Mutating a nanobody against a cyclophilin TM1367-like protein

A helix-borne tryptophan is the landmark of this site, with hydrophobic side chains and several acidic residues for company. The target is a cyclophilin TM1367-like domain-containing protein from Hyphomicrobiales, possibly just one domain of it, and the binder is a nanobody (VHH). All structures and binding outcomes here are computed, not measured.

Target sequence: MKLILNMAGRDTCAIEIWEDRYPAVAEALRKILPVTSIAQHGKIVGDLLYFCLPVVMPNEKPQTLTEICKERRAAKGTAGGSVCFYGPRQQICIYYGDDVSPEPFELSYCGEIIEGATEMELAAVKTWTSPGVPLTLRLA

Starting nanobody: EVQLVESGGGVVQPGGSLRLSCVASRITVSSSIMAWYRQTPGNQRDWLATITFSGILRYADSVKGRFTVSRDNAKNTVYLQMNSLRPEDTALYYCRDKYTGYWGQGTLVTVSS

The predicted pose of the binder on its target:
Amino acid sequence: MKLILNMAGRDTCAIEIWEDRYPAVAEALRKILPVTSIAQHGKIVGDLLYFCLPVVMPNEKPQTLTEICKERRAAKGTAGGSVCFYGPRQQICIYYGDDVSPEPFELSYCGEIIEGATEMELAAVKTWTSPGVPLTLRLA
Amino acid sequence: EVQLVESGGGVVQPGGSLRLSCVASRITVSSSIMAWYRQTPGNQRDWLATITFSGILRYADSVKGRFTVSRDNAKNTVYLQMNSLRPEDTALYYCRDKYTGYWGQGTLVTVSS
Repeated sequence: MKLILNMAGRDTCAIEIWEDRYPAVAEALRKILPVTSIAQHGKIVGDLLYFCLPVVMPNEKPQTLTEICKERRAAKGTAGGSVCFYGPRQQICIYYGDDVSPEPFELSYCGEIIEGATEMELAAVKTWTSPGVPLTLRLA
Repeated sequence: EVQLVESGGGVVQPGGSLRLSCVASRITVSSSIMAWYRQTPGNQRDWLATITFSGILRYADSVKGRFTVSRDNAKNTVYLQMNSLRPEDTALYYCRDKYTGYWGQGTLVTVSS
């Protein structure tokens, strides 16, 4: 499942959701896309951009953030570029770099950035001091 | 345009210490998010440490307890204090302003007997 993330009117990155591994997340997303939300920076969590979605479901195949970062570093050489669903707060969490706080939270590691990772990083970090950036998520 | 100039690299014995400096211009380090990275040939740059404008300090697991990031706002300078150095710490060390994405030129650290 390929998605386009637009931040502040600019197509910023492309995301793949692994629907064969995370069918419940993929199904929930199809029901609501295209969707508009507001980007927020994770700040004390580190290299995190997140936004809420009108999706109410538990985490699918939950993993701790520490486990997700370890798995991604082993596979890709970096923790950056992971896309997670966080059911408890109805959020998509995008970890765009390696500076990630070890948190006890569990998330669904359901996808990754496949294009525009650098553009996403620069856009995301600016939301720390300029919060409330409008975004849209749509099927490619 | 932002300029970041790293210095303090050199050759050191295992178990030794070095302090790296990153002098910034055209940005104010106390108002930005500053980070240290390192790179070995053929590999991506590895994140090591972050210091935020609010003074939050963060470290990669591989260096936690051995490396300390700090800044001197009067000198517009960020430091990386590296202790208990190991041969695997041999790399080119970069500072980065995460707000602008600009990198320094790097300073070489070699840890060998």

Numbering runs sequentially along each chain rather than following an antibody scheme. In the starting model, the binder's I33, T52 and F53 lie against that tryptophan, W128. Binder residues W47, T50 and R58 meet the target's loop around D99, while CDR3 reaches the target's D47, E121, V125 and T129. Each candidate is made by mutating the running best, initially the starting nanobody, and is compared with it.

Candidate 1. Due to F53Y/R58Q, both in CDR2, the predicted interaction is severely undermined. Beforehand, F53 rests on the target's W128 and T129, while R58 forms a salt bridge with target D99, lies against S101 and hydrogen-bonds to the backbone of I44 and V100. The variant has no reliable binding mode. Glutamine is shorter than arginine and uncharged, which could explain this, but the paired mutations can't be separated here.

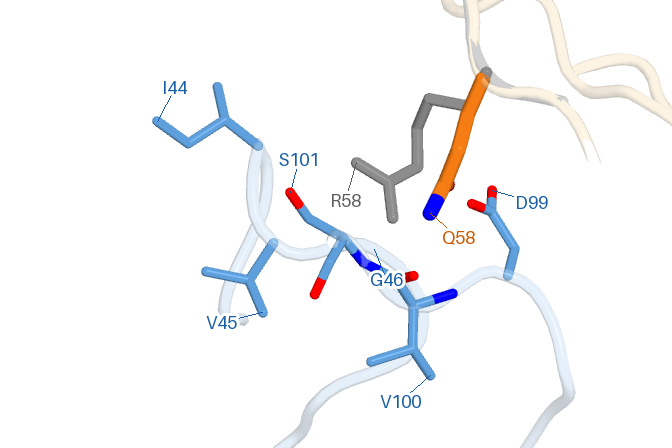
R58Q overlaid on the earlier design's pose near target I44, D99, V100 and S101, with the old side chain in gray, the new one in orange and target residues in blue. Only one of the repeated predictions is pictured each time, with dashes for its possible hydrogen bonds; the description keeps to bonds found in a majority of the models.

Candidate 2. Incorporating R58T alone is expected to reduce affinity sharply, and no dependable complex emerges. This does isolate position 58. Arginine's guanidinium group can pair with a carboxylate while also donating hydrogen bonds to backbone carbonyls. Threonine presumably lacks both the charge for target D99 and the reach for the backbone around I44.

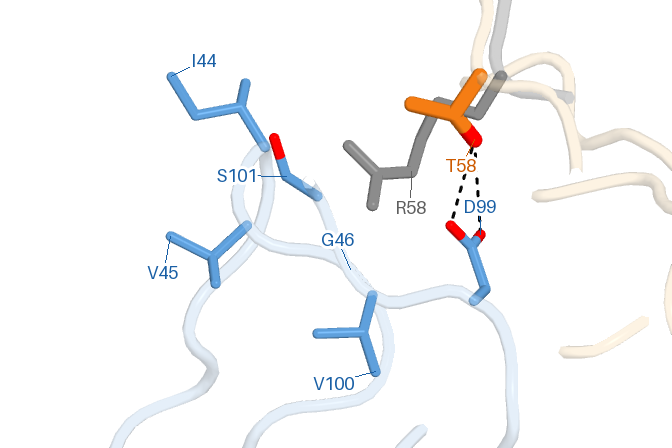
R58T with target I44, V45, D99, V100 and S101.

Candidate 3. With S54D, the binder is predicted to hold the target about as firmly. Neither serine nor aspartate makes a lasting contact from this CDR2 position, so the new charge probably has little to interact with. Binder R58 picks up a hydrogen bond to target S101, without an evident benefit. The starting nanobody remains the running best.

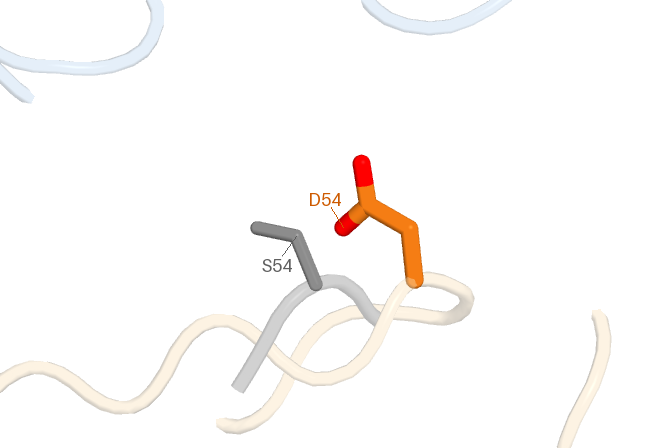
S54D, with no target residue close enough to draw.

Candidate 4. For the R96K/Y99N variant, predicted affinity relative to the running best rises. Both mutations are in CDR3. Lysine keeps the salt bridge that arginine makes with target E121, as you would expect of another long, positive side chain. Asparagine still sits against target V125 but lacks tyrosine's hydrogen bond to T129. These contacts don't explain the gain, and neither mutation can be credited alone. Both are carried forward.

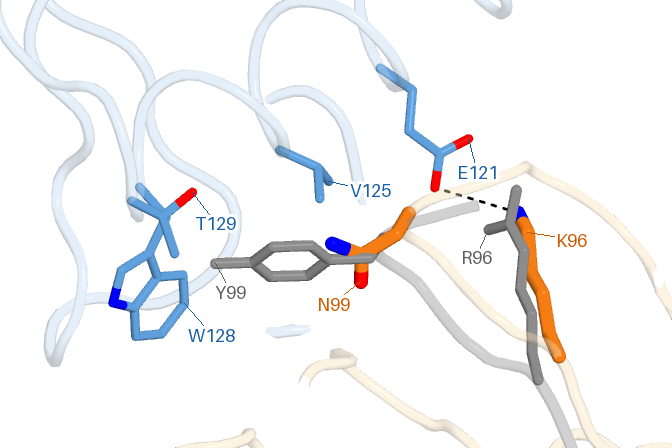
R96K/Y99N with target E121, V125, W128 and T129.

Candidate 5. The computed verdict on R58S/T100Q is a badly impaired binder. In the running best, R58 pairs with target D99 and hydrogen-bonds to the backbone of I44 and V45, whereas T100 in CDR3 only grazes target L122. The variant can't be placed on the target with confidence. Given candidate 2, shortening the arginine is the likelier cause, although T100Q may contribute.

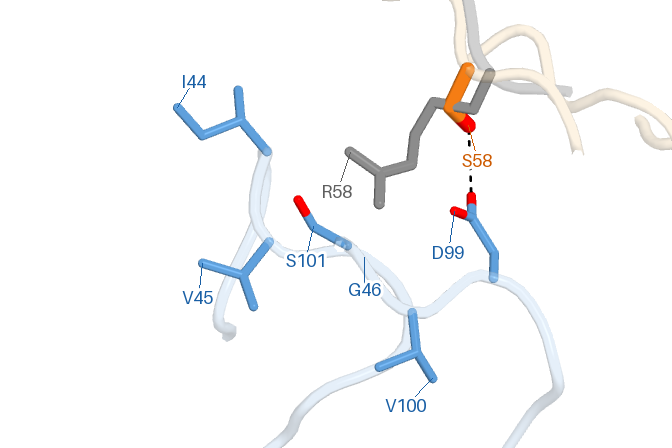
R58S with target I44, V45, D99, V100 and S101.

Candidate 6. After K98G, the modelled affinity for the target is much lower. The CDR3 lysine forms a salt bridge with target D47, and with glycine there is no trustworthy pose. Removing the side chain takes away the positive partner for that aspartate and may also loosen the loop, since glycine allows far more backbone freedom.

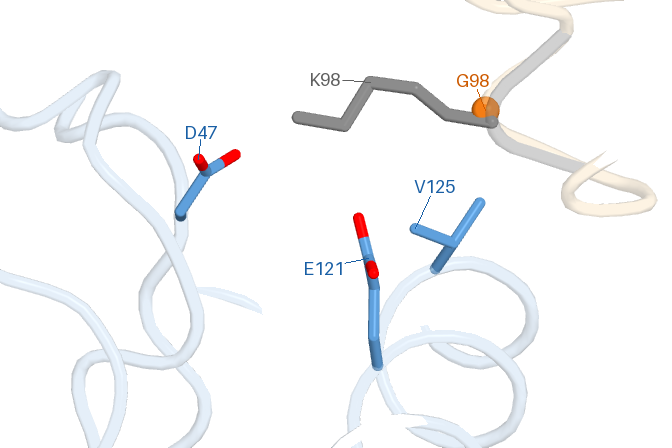
K98G overlaid on the earlier design's pose, with target D47, E121 and V125.

Candidate 7. Due to T100I, the predicted interaction is undermined. Isoleucine might seem a natural partner for the target's L122, but it only brushes that leucine, just as threonine does. The contacts give no clear reason for the loss. Possibly a greasier side chain costs something where it can't be buried. T100 stays.

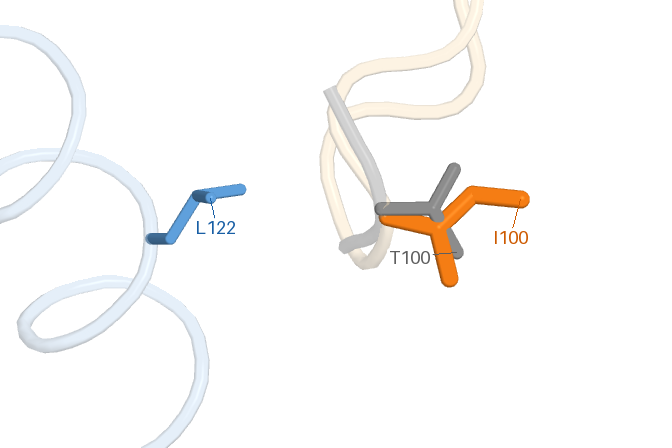
T100I beside target L122.

Candidate 8. Incorporating N99L is predicted to reduce affinity. Asparagine lies against target V125, while leucine touches both V125 and T129, and the binder's K98 gains a salt bridge with target D99. The added contacts therefore don't account for the result. One possibility is that this spot, next to a threonine hydroxyl, suits a polar side chain better than a purely hydrocarbon one. N99 stays.

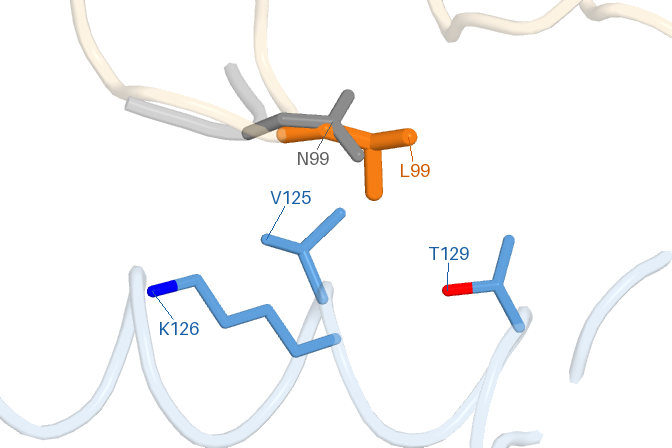
N99L with target V125, K126 and T129.

Candidate 9. With S31T, the modelled binder grips the target about as firmly as before. This CDR1 position has no persistent target contact with either residue. Threonine keeps the hydroxyl and adds just a methyl group, apparently with nothing to pack against, so the running best is unchanged.

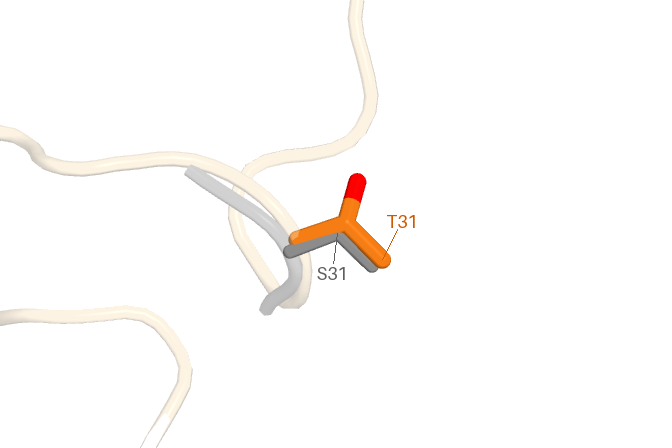
S31T, with no target residue near enough to show.

Candidate 10. For the T50Y/N99Y variant, computed affinity falls steeply. In the running best, T50 in CDR2 hydrogen-bonds to target D99 and the binder's N99 touches V125. The variant yields no convincing complex. The starting design accommodates tyrosine at position 99, so suspicion falls on a bulky ring at position 50 crowding the target's loop, but no candidate tests T50Y alone.

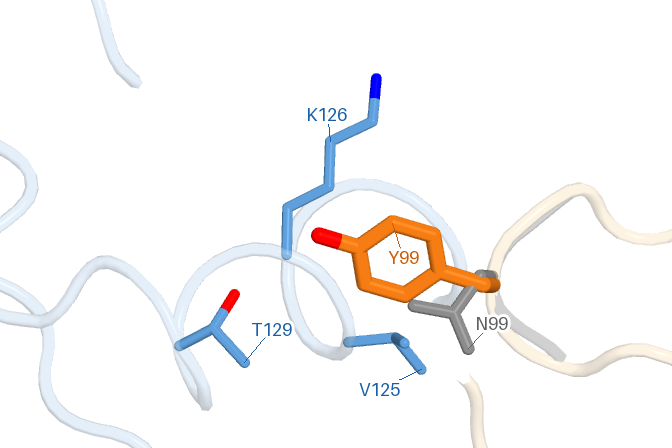
N99Y overlaid on the earlier design's pose, with target V125, K126 and T129.

Candidate 11. F53M/R58L gets a predicted verdict of greatly impaired binding, with no settled pose. Methionine replaces the ring lying on target W128 and T129. Leucine offers hydrocarbon surface, but its side chain can't reproduce arginine's salt bridge to target D99 or its hydrogen bonds to the backbone. The result fits the other replacements of R58 and says little about F53M itself.

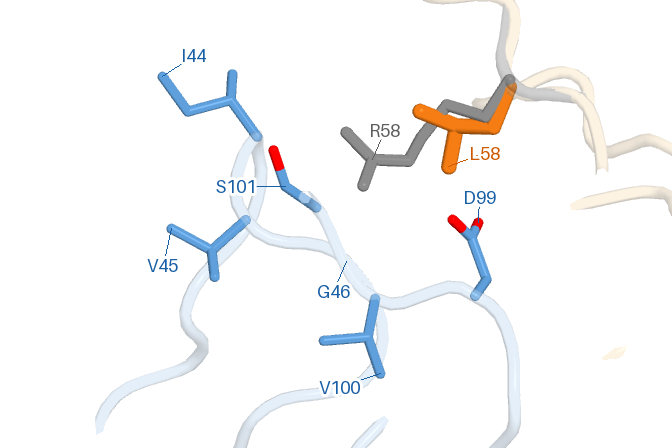
R58L overlaid on the earlier design's pose, with target I44, V45, D99, V100 and S101.

Candidate 12. After T52W, predicted affinity is about the same. Threonine at this CDR2 position touches target W128. Tryptophan keeps that contact, extends to H41 and G46, and hydrogen-bonds to target D99, while the binder's I33 loses its contact with W128. There is evidently room for a large ring, but its gains may be offset by the lost packing next door. T52 stays.

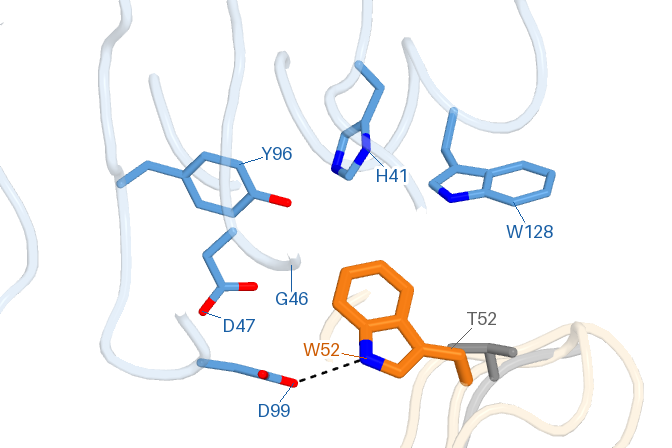
T52W with target H41, G46, D99 and W128.

Candidate 13. Due to F53V/K98F, the modelled interaction is heavily undermined, and the binder's placement becomes uncertain. Valine shrinks the side chain that covers target W128 and T129, and phenylalanine can't replace lysine's salt bridge with target D47. Candidate 6 points toward the lost charge as the problem, though F53V could share the blame.

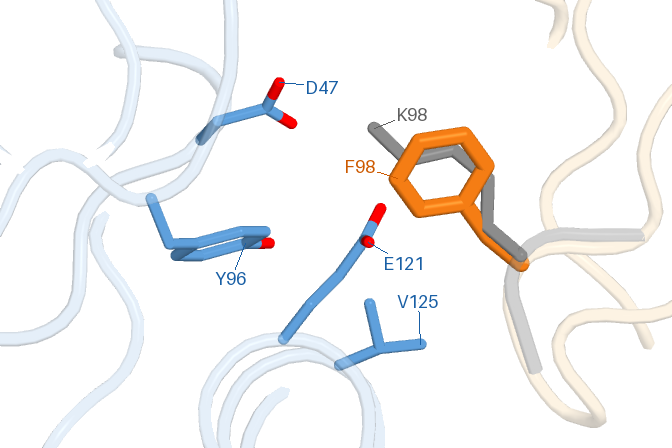
K98F overlaid on the earlier design's pose, with target D47, Y96, E121 and V125.

Candidate 14. Incorporating K98R is expected to boost affinity. Lysine pairs with target D47, whereas arginine pairs with both D47 and E121. Its longer reach and broad charged head plausibly let it span the gap between these acids. Elsewhere, binder R58 trades packing on target S101 for a hydrogen bond to it, and T50 loses its hydrogen bond to target D99, so that bond seems dispensable. K98R joins R96K/Y99N in the running best.

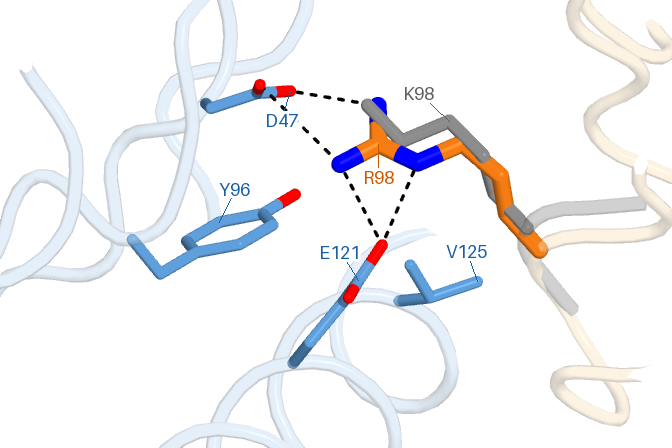
K98R with target D47, Y96, E121 and V125.

Candidate 15. With F53N, the binder is predicted to hold the target more firmly. Phenylalanine lies on target W128 and T129, while asparagine touches only T129. Meanwhile, the binder's I33 in CDR1 gains contact with V125 and T129, and R58 hydrogen-bonds to the backbone of V45. The smaller side chain may let the neighboring residues settle closer to the target. F53N is carried forward.

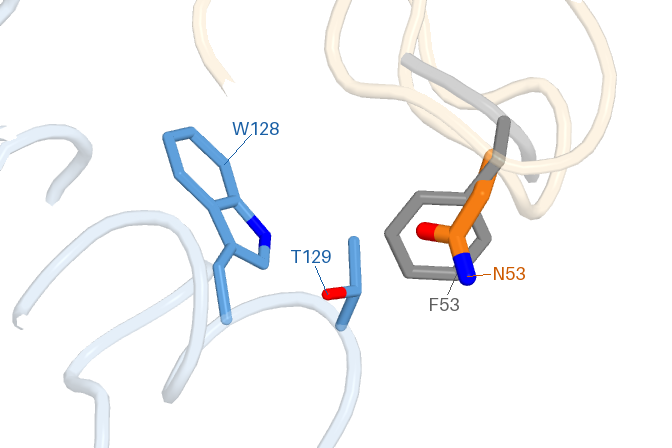
F53N with target W128 and T129.

Candidate 16. For the R98F variant, predicted affinity drops a long way below the running best. Arginine pairs with target D47 and E121 and also lies along V125, whereas phenylalanine gives no credible pose. A ring could in principle cover the valine, but it offers the acids no countercharge. Since glycine also fares badly here, and lysine and arginine both support a complex, positive charge looks like the requirement. R98 stays.

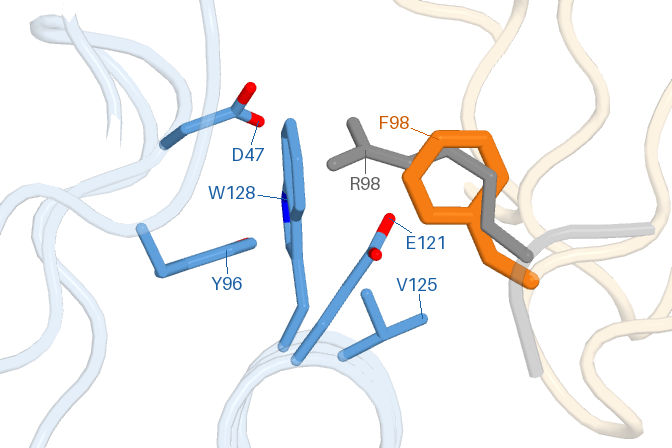
R98F overlaid on the earlier design's pose, with target D47, E121, V125 and W128.

The best design overall is candidate 15, carrying F53N/R96K/K98R/Y99N. It has a confidently modelled interface and is predicted to bind far better than the starting nanobody.

Final sequence: EVQLVESGGGVVQPGGSLRLSCVASRITVSSSIMAWYRQTPGNQRDWLATITNSGILRYADSVKGRFTVSRDNAKNTVYLQMNSLRPEDTALYYCKDRNTGYWGQGTLVTVSS

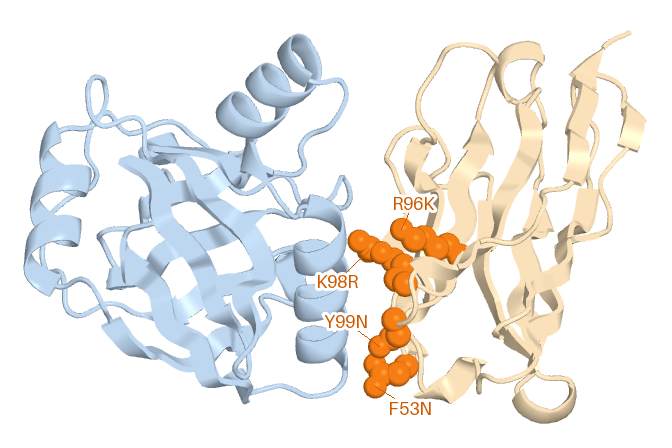
The final complex, with the target in pale blue, the binder in pale orange and the side chains that differ from the start as orange spheres.

For this target, the predictions favor long, positive side chains aimed at its acids. Keep arginine at binder position 58 for target D99 and the I44/V45 backbone. Use arginine at 98 to span target D47 and E121, and keep a positive residue at 96, lysine in the best design, for E121.

Around these, the models favor modestly sized side chains on the target's V125/W128/T129 patch: I33, T52, N53 and N99, with N99 hydrogen-bonding to T129 in the final model. Framework W47 covers the target's D98 and D99. Avoid uncharged residues at binder positions 58 and 98, leucine at 99 and isoleucine at 100, and be wary of bulk at 50. The mutations tried at 31 and 54, and a larger ring at 52, bring no predicted gain.